# Case study: a helical minibinder on a DUF1854 domain-containing protein

A phenylalanine lies exposed on a β-strand of this target, offering a binder a flat, greasy aromatic face. Around it are other strand residues, both nonpolar and charged, and loops rich in glycine, proline and basic side chains. The target is a DUF1854 domain-containing protein, and the sequence shown may be one domain of it. The binder is a 74-residue helical minibinder. All structures and outcomes here are computed, not measured.

Target: MKFEKVFNNKKYIRKIEGMGEGLVLFEISAADKRIGQNYHLFYEDKRKPPLDIAINPEDGMIEYISYFVQDEMINNISDIPAIINEGIGISISNENFNENSMNVTVDGRFKFWKLENAILILKDDIKERVLNAYRINDFNNLLFLGDDFVGIELKNLNQEEMIEIMNSKCLL

Starting design, the first reference: DEIIEILQFRVYSLVKLVMRNDVDPESFEAMKEILKLFNKLAKSKDKDEKQRLVKELERRLKRLKKREERIERQ

Backbone model:
């Protein structure tokens, strides 16, 4: 899946919604929502709802990212790769999608880390020790290995978000 | 339970269909309620509660699936 590094001045909103014991929805969405079908890139491990990256087909920009987090084990901080912040903005090339293939599914299972005011979500098969981050806004990084999406960093969690995560017990 | 595994497959398949169709806020909310019910079912230790949750979940799955298939045909 090819991502393009482009300047993006769209505004995004983050929502963390508790959904019963052990289950939380993490959502990052464009504040100015479009009407119509999006392209979808799904990361799926069949044991839970997929991580969903929705792409605006008109400009290739991310419309929303959603992920249902369920009973996830927190990993050791010593295992975190180094993260290099590259810049602002990212989009996906429309060449990955067409009218006959509006959805792409990739196998993907994620590991979770809980930091002081952040949650780190990385694909479980990452061997590399250095990753690149592209900021959607001040609160959210998308993580890459070259041109390949490998995870999300939810930065600067506020008090309400931390309480919602804590009360949900979705990260053990 | 083999029944819980079958329901899990049905639930997650329907969730992906709702996400893929991506046009109806009411469908998204119904999907979230189904996920809440399934999560509760998977953690329940009470046989009577499990039976009630299975019946409710099957009813909601049928209804939402018909709605989403209708949307997809458009």
């Amino acid at each position: 899946m090819k991502f393009e590094k482009v300047f993006n001045n769209k505004k995004y909103i983050r929502k963390i919604e508790g959904m019963g014991e052990g289950l939380v929805l993490f959502e990052i969405s464009a504040a100015d929502k479009r009407i119509g079908q999006n392209y979808h890139l799904f990361y799926e491990d069949k044991r839970k709802p997929p991580l969903d990256i929705a792409i605006n087909p008109e400009d290739g920009m991310i419309e929303y990212i959603s992920y249902f987090v369920q009973d996830e084990m927190i990993n050791n901080i010593s295992d975190i790769p180094a993260i290099i912040n590259e810049g602002i903005g990212i989009s996906i090339s429309n060449e990955n999608f067409n009218e006959n293939s509006m959805n792409v599914t990739v196998d993907g299972r994620f590991k979770f880390w809980k930091l002081e005011n952040a949650i780190l979500i990385l694909k479980d098969d990452i061997k590399e020790r250095v990753l690149n981050a592209y900021r959607i806004n001040d609160f959210n990084n998308l993580l890459f290995l070259g041109d390949d999406f490998v995870g999300i960093e939810l930065k600067n969690l506020n008090q309400e978000e931390m309480i919602e995560i804590m009360n949900s017990k979705c990260l053990l | 339970d083999e029944i819980i595994e079958i329901l899990q497959f049905r639930v997650y398949s329907l969730v992906k269909l709702v996400m893929r169709n991506d046009v109806d806020p009411e469908s998204f909310e119904a999907m979230k309620e189904i996920l809440k019910l399934f999560n509760k079912l998977a953690k329940s230790k009470d046989k009577d509660e499990k039976q009630r949750l299975v019946k409710e979940l099957e009813r909601r799955l049928k209804r939402l699936k018909k709605r989403e298939e209708r949307i997809e045909r458009q």

The exposed phenylalanine is the target's Phe68. In the starting model, binder residues Met19, Met31, Lys32 and Leu35 all pack on it. To one side, binder Lys16 reaches target Glu44, and binder Asp22 bonds to target Asn38, His40 and Tyr64. To the other, binder Asn39 and Lys43 meet the target loop around Glu21 and Asp71. Binder Tyr12 lies over target Arg47, Lys48 and Pro49. Each design below changes the current reference, and replaces it only if predicted to be better.

## 1. Phenylalanine 28 to tyrosine

Phe28 sits on the binder's second helix, where its ring packs on target Leu25. The mutation adds a hydroxyl group to that ring.

Effect of phenylalanine 28 to tyrosine on target engagement: predicted to be comparable to the reference, which stays as it was. Tyr28 hydrogen-bonds to target Glu27, but the packing on Leu25 is no longer seen. Probably a polar contact has been exchanged for a nonpolar one of similar worth.

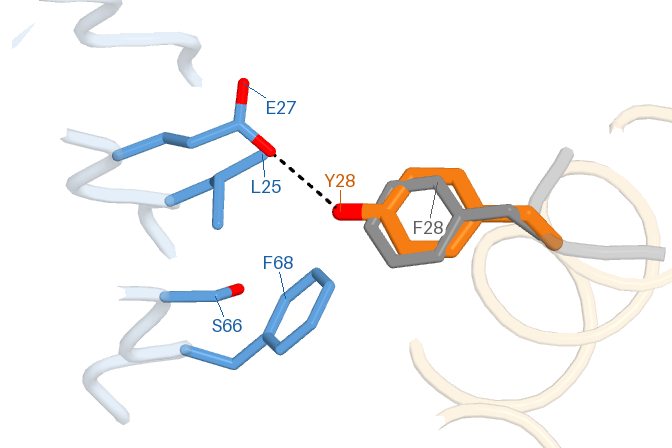
Close-up of phenylalanine 28 to tyrosine, with the old side chain in gray, the new one in orange and target residues Leu25, Glu27, Ser66 and Phe68 in blue. Here and below, any dashes link polar atoms that lie close in one sampled model; the text goes by what most predictions agree on, which may be fewer bonds.

## 2. Asparagine 21 to tyrosine, with aspartate 22 to glutamate

Both residues lie in the loop after the first helix. Asn21 makes only marginal contact with target Gln37. Asp22 is far busier: it hydrogen-bonds to target Asn38, His40 and Tyr64, and packs on the last two.

The variant with both mutations is predicted to bind the target worse, so the reference is kept. Tyr21 remains marginal. Glu22 keeps its bonds to Asn38 and Tyr64 but loses the one to His40. Elsewhere, binder Lys16 loses its hydrogen bond to target Thr105, and Met19 shifts its packing from Phe68 to Tyr64. The longer glutamate may fit this polar pocket less well, though the pair cannot be separated.

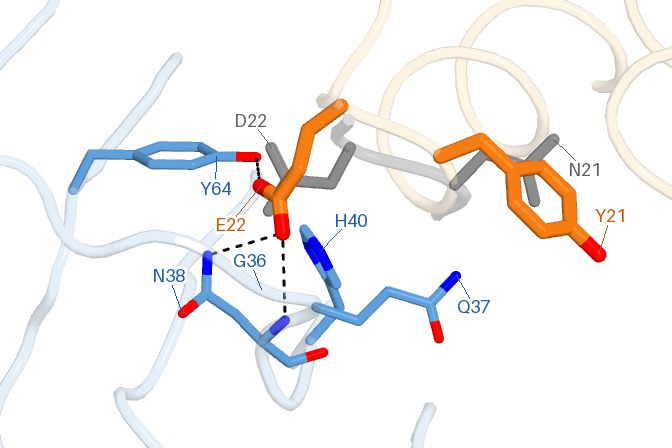
Close-up of asparagine 21 to tyrosine and aspartate 22 to glutamate, with target residues Gly36, Gln37, Asn38, His40 and Tyr64.

## 3. Lysine 32 to arginine

Lys32, on the second helix, forms a salt bridge with target Glu17 and packs on target Met19 and Phe68. Target Lys15, of like charge, is close by. Arginine keeps the positive charge but is bulkier.

When lysine 32 to arginine is put into the binder, predicted affinity for the target falls, and the mutation is not carried forward. Yet Arg32 shows the same salt bridge, the same packing and the same nearby Lys15. The contacts do not explain the loss.

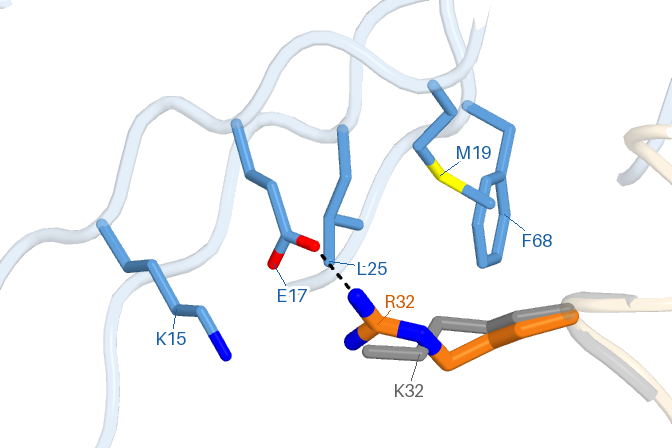
Close-up of lysine 32 to arginine, with target residues Lys15, Glu17, Met19, Leu25 and Phe68.

## 4. Glutamine 8 to arginine, with arginine 20 to glycine

Both positions are on the first helix. Gln8 just grazes target Lys46 and Arg47, while Arg20, near the helix's end, packs on target Asn103. One mutation adds a positive charge beside a basic patch; the other removes a whole side chain.

The modelled verdict on this double variant is beneficial, and it becomes the new reference. Arg8 packs on Arg47 despite the like charge. Gly20 gives up Asn103, but its backbone now hydrogen-bonds to target Gln37. Nearby, Asp22 also gains a bond to Gln37, and Lys16 packs on target Pro50. Losing the bulk at position 20 may let the binder settle closer here, but the two mutations were not tested apart.

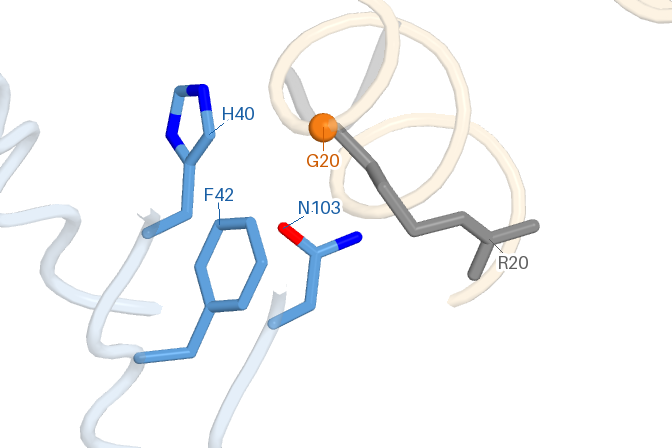
Close-up of arginine 20 to glycine, with target residues His40, Phe42 and Asn103.

## 5. Lysine 43 to histidine

Lys43 lies further along the second helix, where it forms a salt bridge with target Asp71. Histidine is shorter and less strongly basic.

Effect of lysine 43 to histidine on target engagement: comparable to the reference, by prediction, and the reference stands. His43 still reaches Asp71, now through a hydrogen bond. Either side chain apparently gives the acidic residue a suitable polar partner.

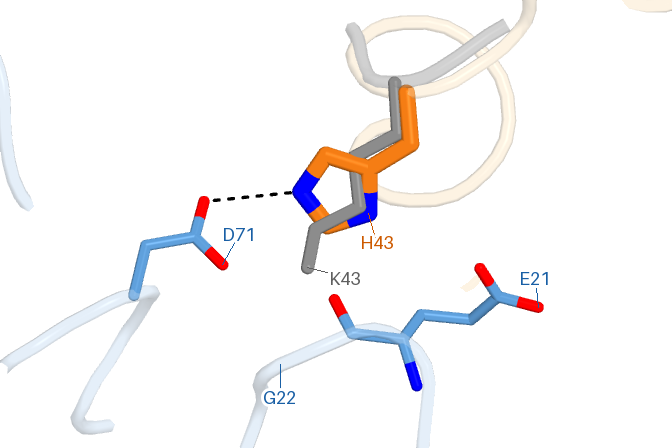
Close-up of lysine 43 to histidine, with target residues Glu21, Gly22 and Asp71.

## 6. Arginine 8 to aspartate, with asparagine 21 to aspartate

Arg8 packs on target Arg47, and Asn21 makes its marginal contact with target Gln37. Both mutations introduce a negative charge.

The double variant is predicted to bind the target far worse, and the reference is retained. Asp8 has no steady target contact, while the backbone of Asp21 hydrogen-bonds to Gln37. Binder Tyr12 loses its hydrogen bond to target Gln70, and Met19 its packing on Tyr64. An acid near Arg47 might have been expected to help; the contacts do not account for so large a drop, nor show which mutation matters more.

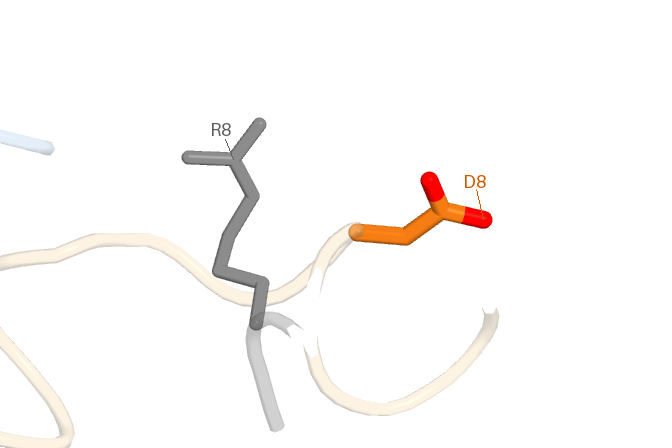
Close-up of arginine 8 to aspartate, with the old binder laid onto the new pose and no target residue close enough to be drawn.

## 7. Glutamate 5 to lysine

Glu5, near the start of the first helix, forms a salt bridge with target Arg47. Lysine reverses its charge.

When glutamate 5 to lysine is put into the binder, predicted affinity for the target holds, and the reference is unchanged. Lys5 has no steady target contact. Met19 trades packing on Tyr64 for Pro50 and Ser66, while Tyr12 lets go of Lys46. The lost salt bridge was probably worth little.

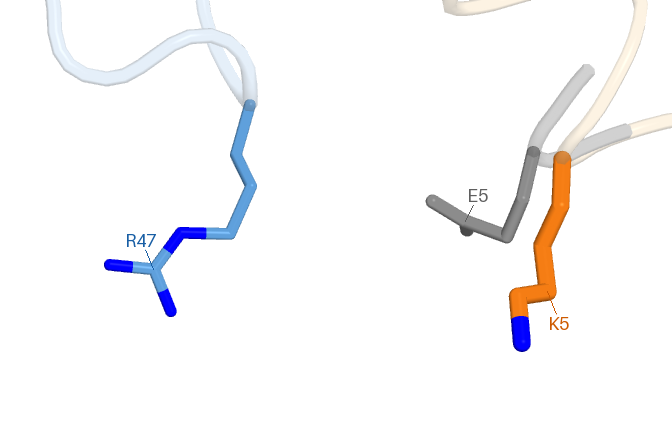
Close-up of glutamate 5 to lysine, with target residue Arg47.

## 8. Glutamate 5 to methionine

The same salt bridge to target Arg47 is at stake, but methionine replaces the charge with a flexible nonpolar chain.

The modelled verdict on glutamate 5 to methionine is inconsequential; the reference remains. Met5 finds no steady contact, and the neighbouring shifts match those seen with lysine. This again suggests that the interface depends little on position 5.

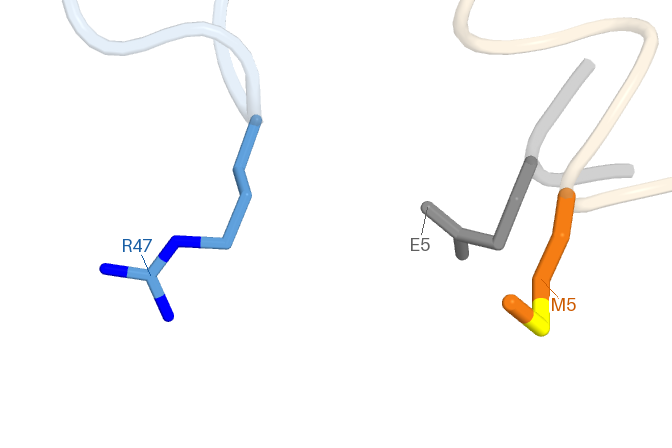
Close-up of glutamate 5 to methionine, with target residue Arg47.

## 9. Leucine 35 to tyrosine

Leu35 faces the target from the second helix and packs on Phe68. Tyrosine is larger, aromatic and carries a hydroxyl group.

Effect of leucine 35 to tyrosine on target engagement: improved relative to the reference, according to the prediction, and this design takes its place. Tyr35 packs on target Met19, Leu23, Pro49 and Phe68, and hydrogen-bonds to Gln70. Binder Val15 now packs on Pro49 and Phe68 rather than Pro50, although Arg8 loses its packing on Arg47. The likely gain is the larger nonpolar surface covered by the ring.

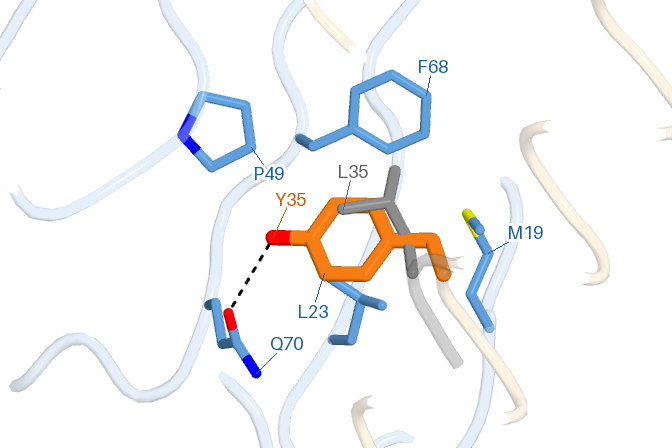
Close-up of leucine 35 to tyrosine, with target residues Met19, Leu23, Pro49, Phe68 and Gln70.

## 10. Glutamate 5 to aspartate

In the current reference, Glu5 no longer has a steady target contact. Aspartate keeps the charge on a shorter side chain.

The glutamate 5 to aspartate variant is predicted to bind the target about as well, and the reference stays. Asp5 also makes no steady contact, which probably explains the small effect.

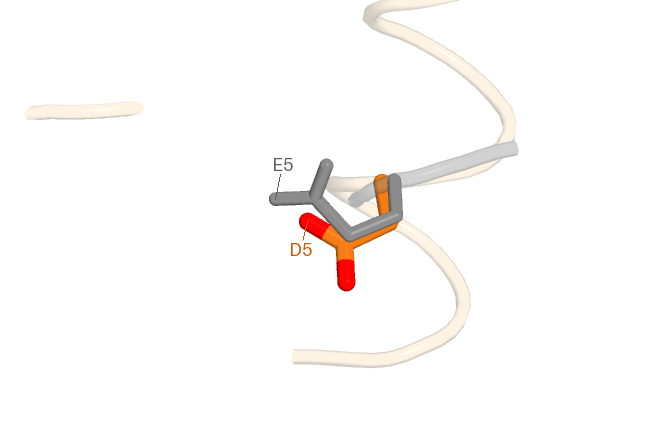
Close-up of glutamate 5 to aspartate, with no target residue close enough to be drawn.

## 11. Methionine 19 to histidine, with tyrosine 35 to methionine

Met19, on the first helix, packs on target Phe42, Pro50, Asp52, Ser66 and Phe68, and its backbone hydrogen-bonds to His40. Tyr35 has the broad contacts just described.

When both mutations are put into the binder, predicted affinity for the target holds; neither is carried forward. His19 gives up Pro50 and Phe68 but packs on Tyr64 and hydrogen-bonds to Ser66. Met35 still packs on Leu23, Pro49 and Phe68, without the bond to Gln70. Nonpolar cover kept by Met35 may soften the change, but the pair hides what each mutation does alone.

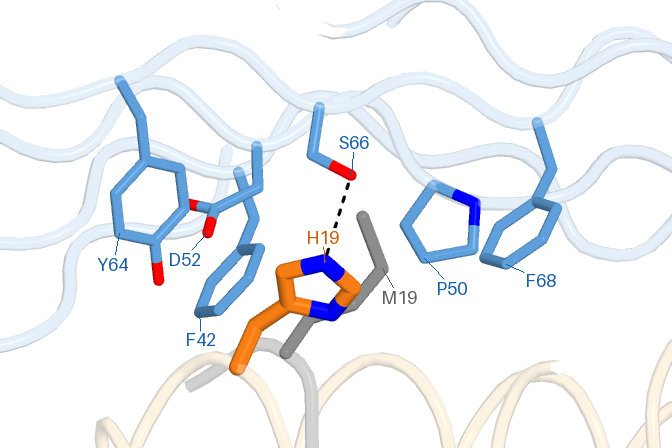
Close-up of methionine 19 to histidine, with target residues Phe42, Pro50, Asp52, Tyr64, Ser66 and Phe68.

## 12. Lysine 40 to arginine

Lys40 is on the second helix but has no steady target contact. Arginine preserves its positive charge.

The modelled verdict on lysine 40 to arginine is inconsequential, and the reference stands. Arg40 makes no steady contact either, so a like-for-like charge swap away from the target probably has little to alter.

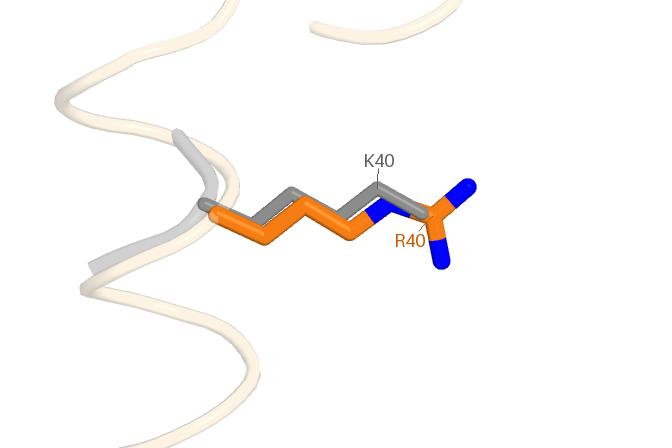
Close-up of lysine 40 to arginine, with no target residue close enough to be drawn.

## 13. Aspartate 1 to serine, with lysine 40 to arginine

Asp1 begins the chain in a loop. Neither it nor Lys40 steadily touches the target.

Effect of the two mutations on target engagement: comparable to the reference, as predicted, and the reference is kept. Ser1 and Arg40 are equally free of steady contacts, in keeping with positions outside the interface.

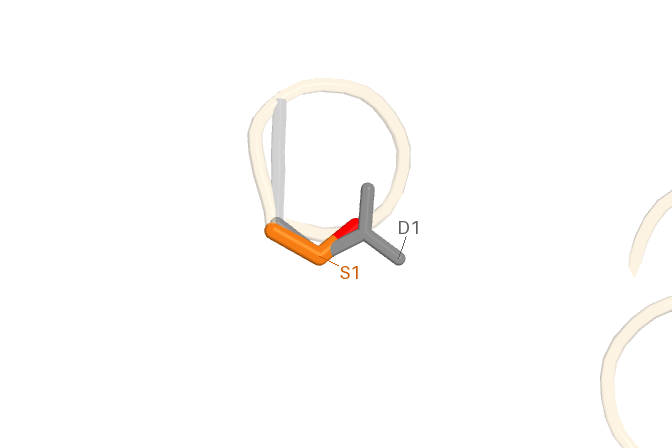
Close-up of aspartate 1 to serine, with no target residue close enough to be drawn.

## 14. Lysine 16 to asparagine, with lysine 36 to arginine

Lys16, on the first helix, packs on target Phe42, Glu44 and Pro50, forms a salt bridge with Glu44 and hydrogen-bonds to Thr105. Lys36, on the second, packs on target Met19.

The double variant is predicted to bind the target worse, so the reference remains. Asn16 retains only the packing on Pro50, while Arg36 still packs on Met19. Asparagine is short and uncharged, so losing the link to Glu44 is a likely cause, though lysine 36 to arginine may contribute.

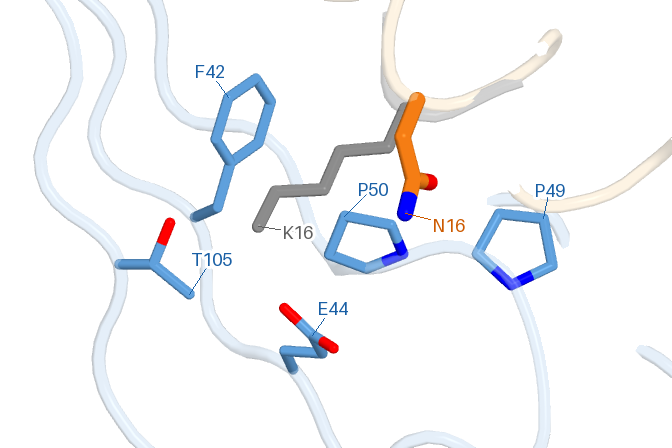
Close-up of lysine 16 to asparagine, with target residues Phe42, Glu44, Pro49, Pro50 and Thr105.

## 15. Glutamate 5 to aspartate, with asparagine 39 to alanine

Glu5 has no steady contact. Asn39, on the second helix, hydrogen-bonds to the backbone of target Glu21 and to Gln70, and packs on Leu23.

When both mutations are put into the binder, predicted affinity for the target holds, and the reference is not replaced. Ala39 merely packs on Glu21, and binder Tyr12 and Tyr35 both lose their hydrogen bonds to Gln70. Asn39's polar contacts may earn little beyond the cost of stripping water from the groups involved.

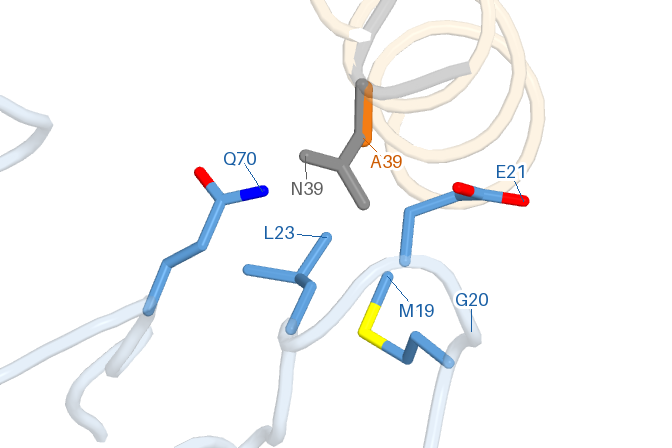
Close-up of asparagine 39 to alanine, with target residues Met19, Gly20, Glu21, Leu23 and Gln70.

## The best design

The best design is the reference set by leucine 35 to tyrosine, which also carries glutamine 8 to arginine and arginine 20 to glycine. It is predicted to bind far better than the starting design, with a confidently modelled interface.

Final design: DEIIEILRFRVYSLVKLVMGNDVDPESFEAMKEIYKLFNKLAKSKDKDEKQRLVKELERRLKRLKKREERIERQ

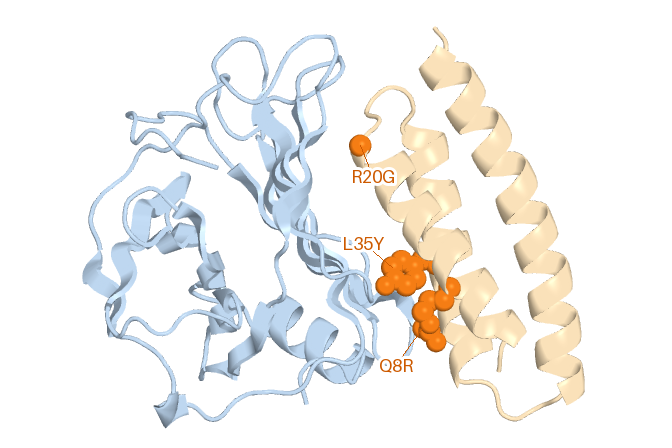
The whole final complex, with the target in pale blue, the binder in pale orange and the side chains that differ from the start as orange spheres.

## What this target wants from a binder

The predictions favor a broad nonpolar contact over target Phe68 and its neighbours Leu23 and Pro49. Position 35 carries much of it: tyrosine is preferred to leucine, and methionine may serve when position 19 also changes. The hydrogen bond to Gln70 looks optional.

Around that centre, charge and fit both matter. Position 16 appears to want a long, positive side chain for Glu44. Position 32 favors lysine over arginine, for reasons the contacts leave unclear. At position 22, aspartate suits Asn38, His40 and Tyr64, and lengthening it is a risk, though it was tested only alongside a change at 21. Position 20 seems to do well with glycine beside Gln37, again on evidence from a pair.

Other positions are more forgiving. Position 43 accepts lysine or histidine opposite Asp71, position 28 accepts phenylalanine or tyrosine, and position 39 tolerates alanine. Positions 5 and 40 have little influence in the changes tried. What the predictions advise against is shortening the lysine at 16 and, more tentatively, adding acids together at 8 and 21.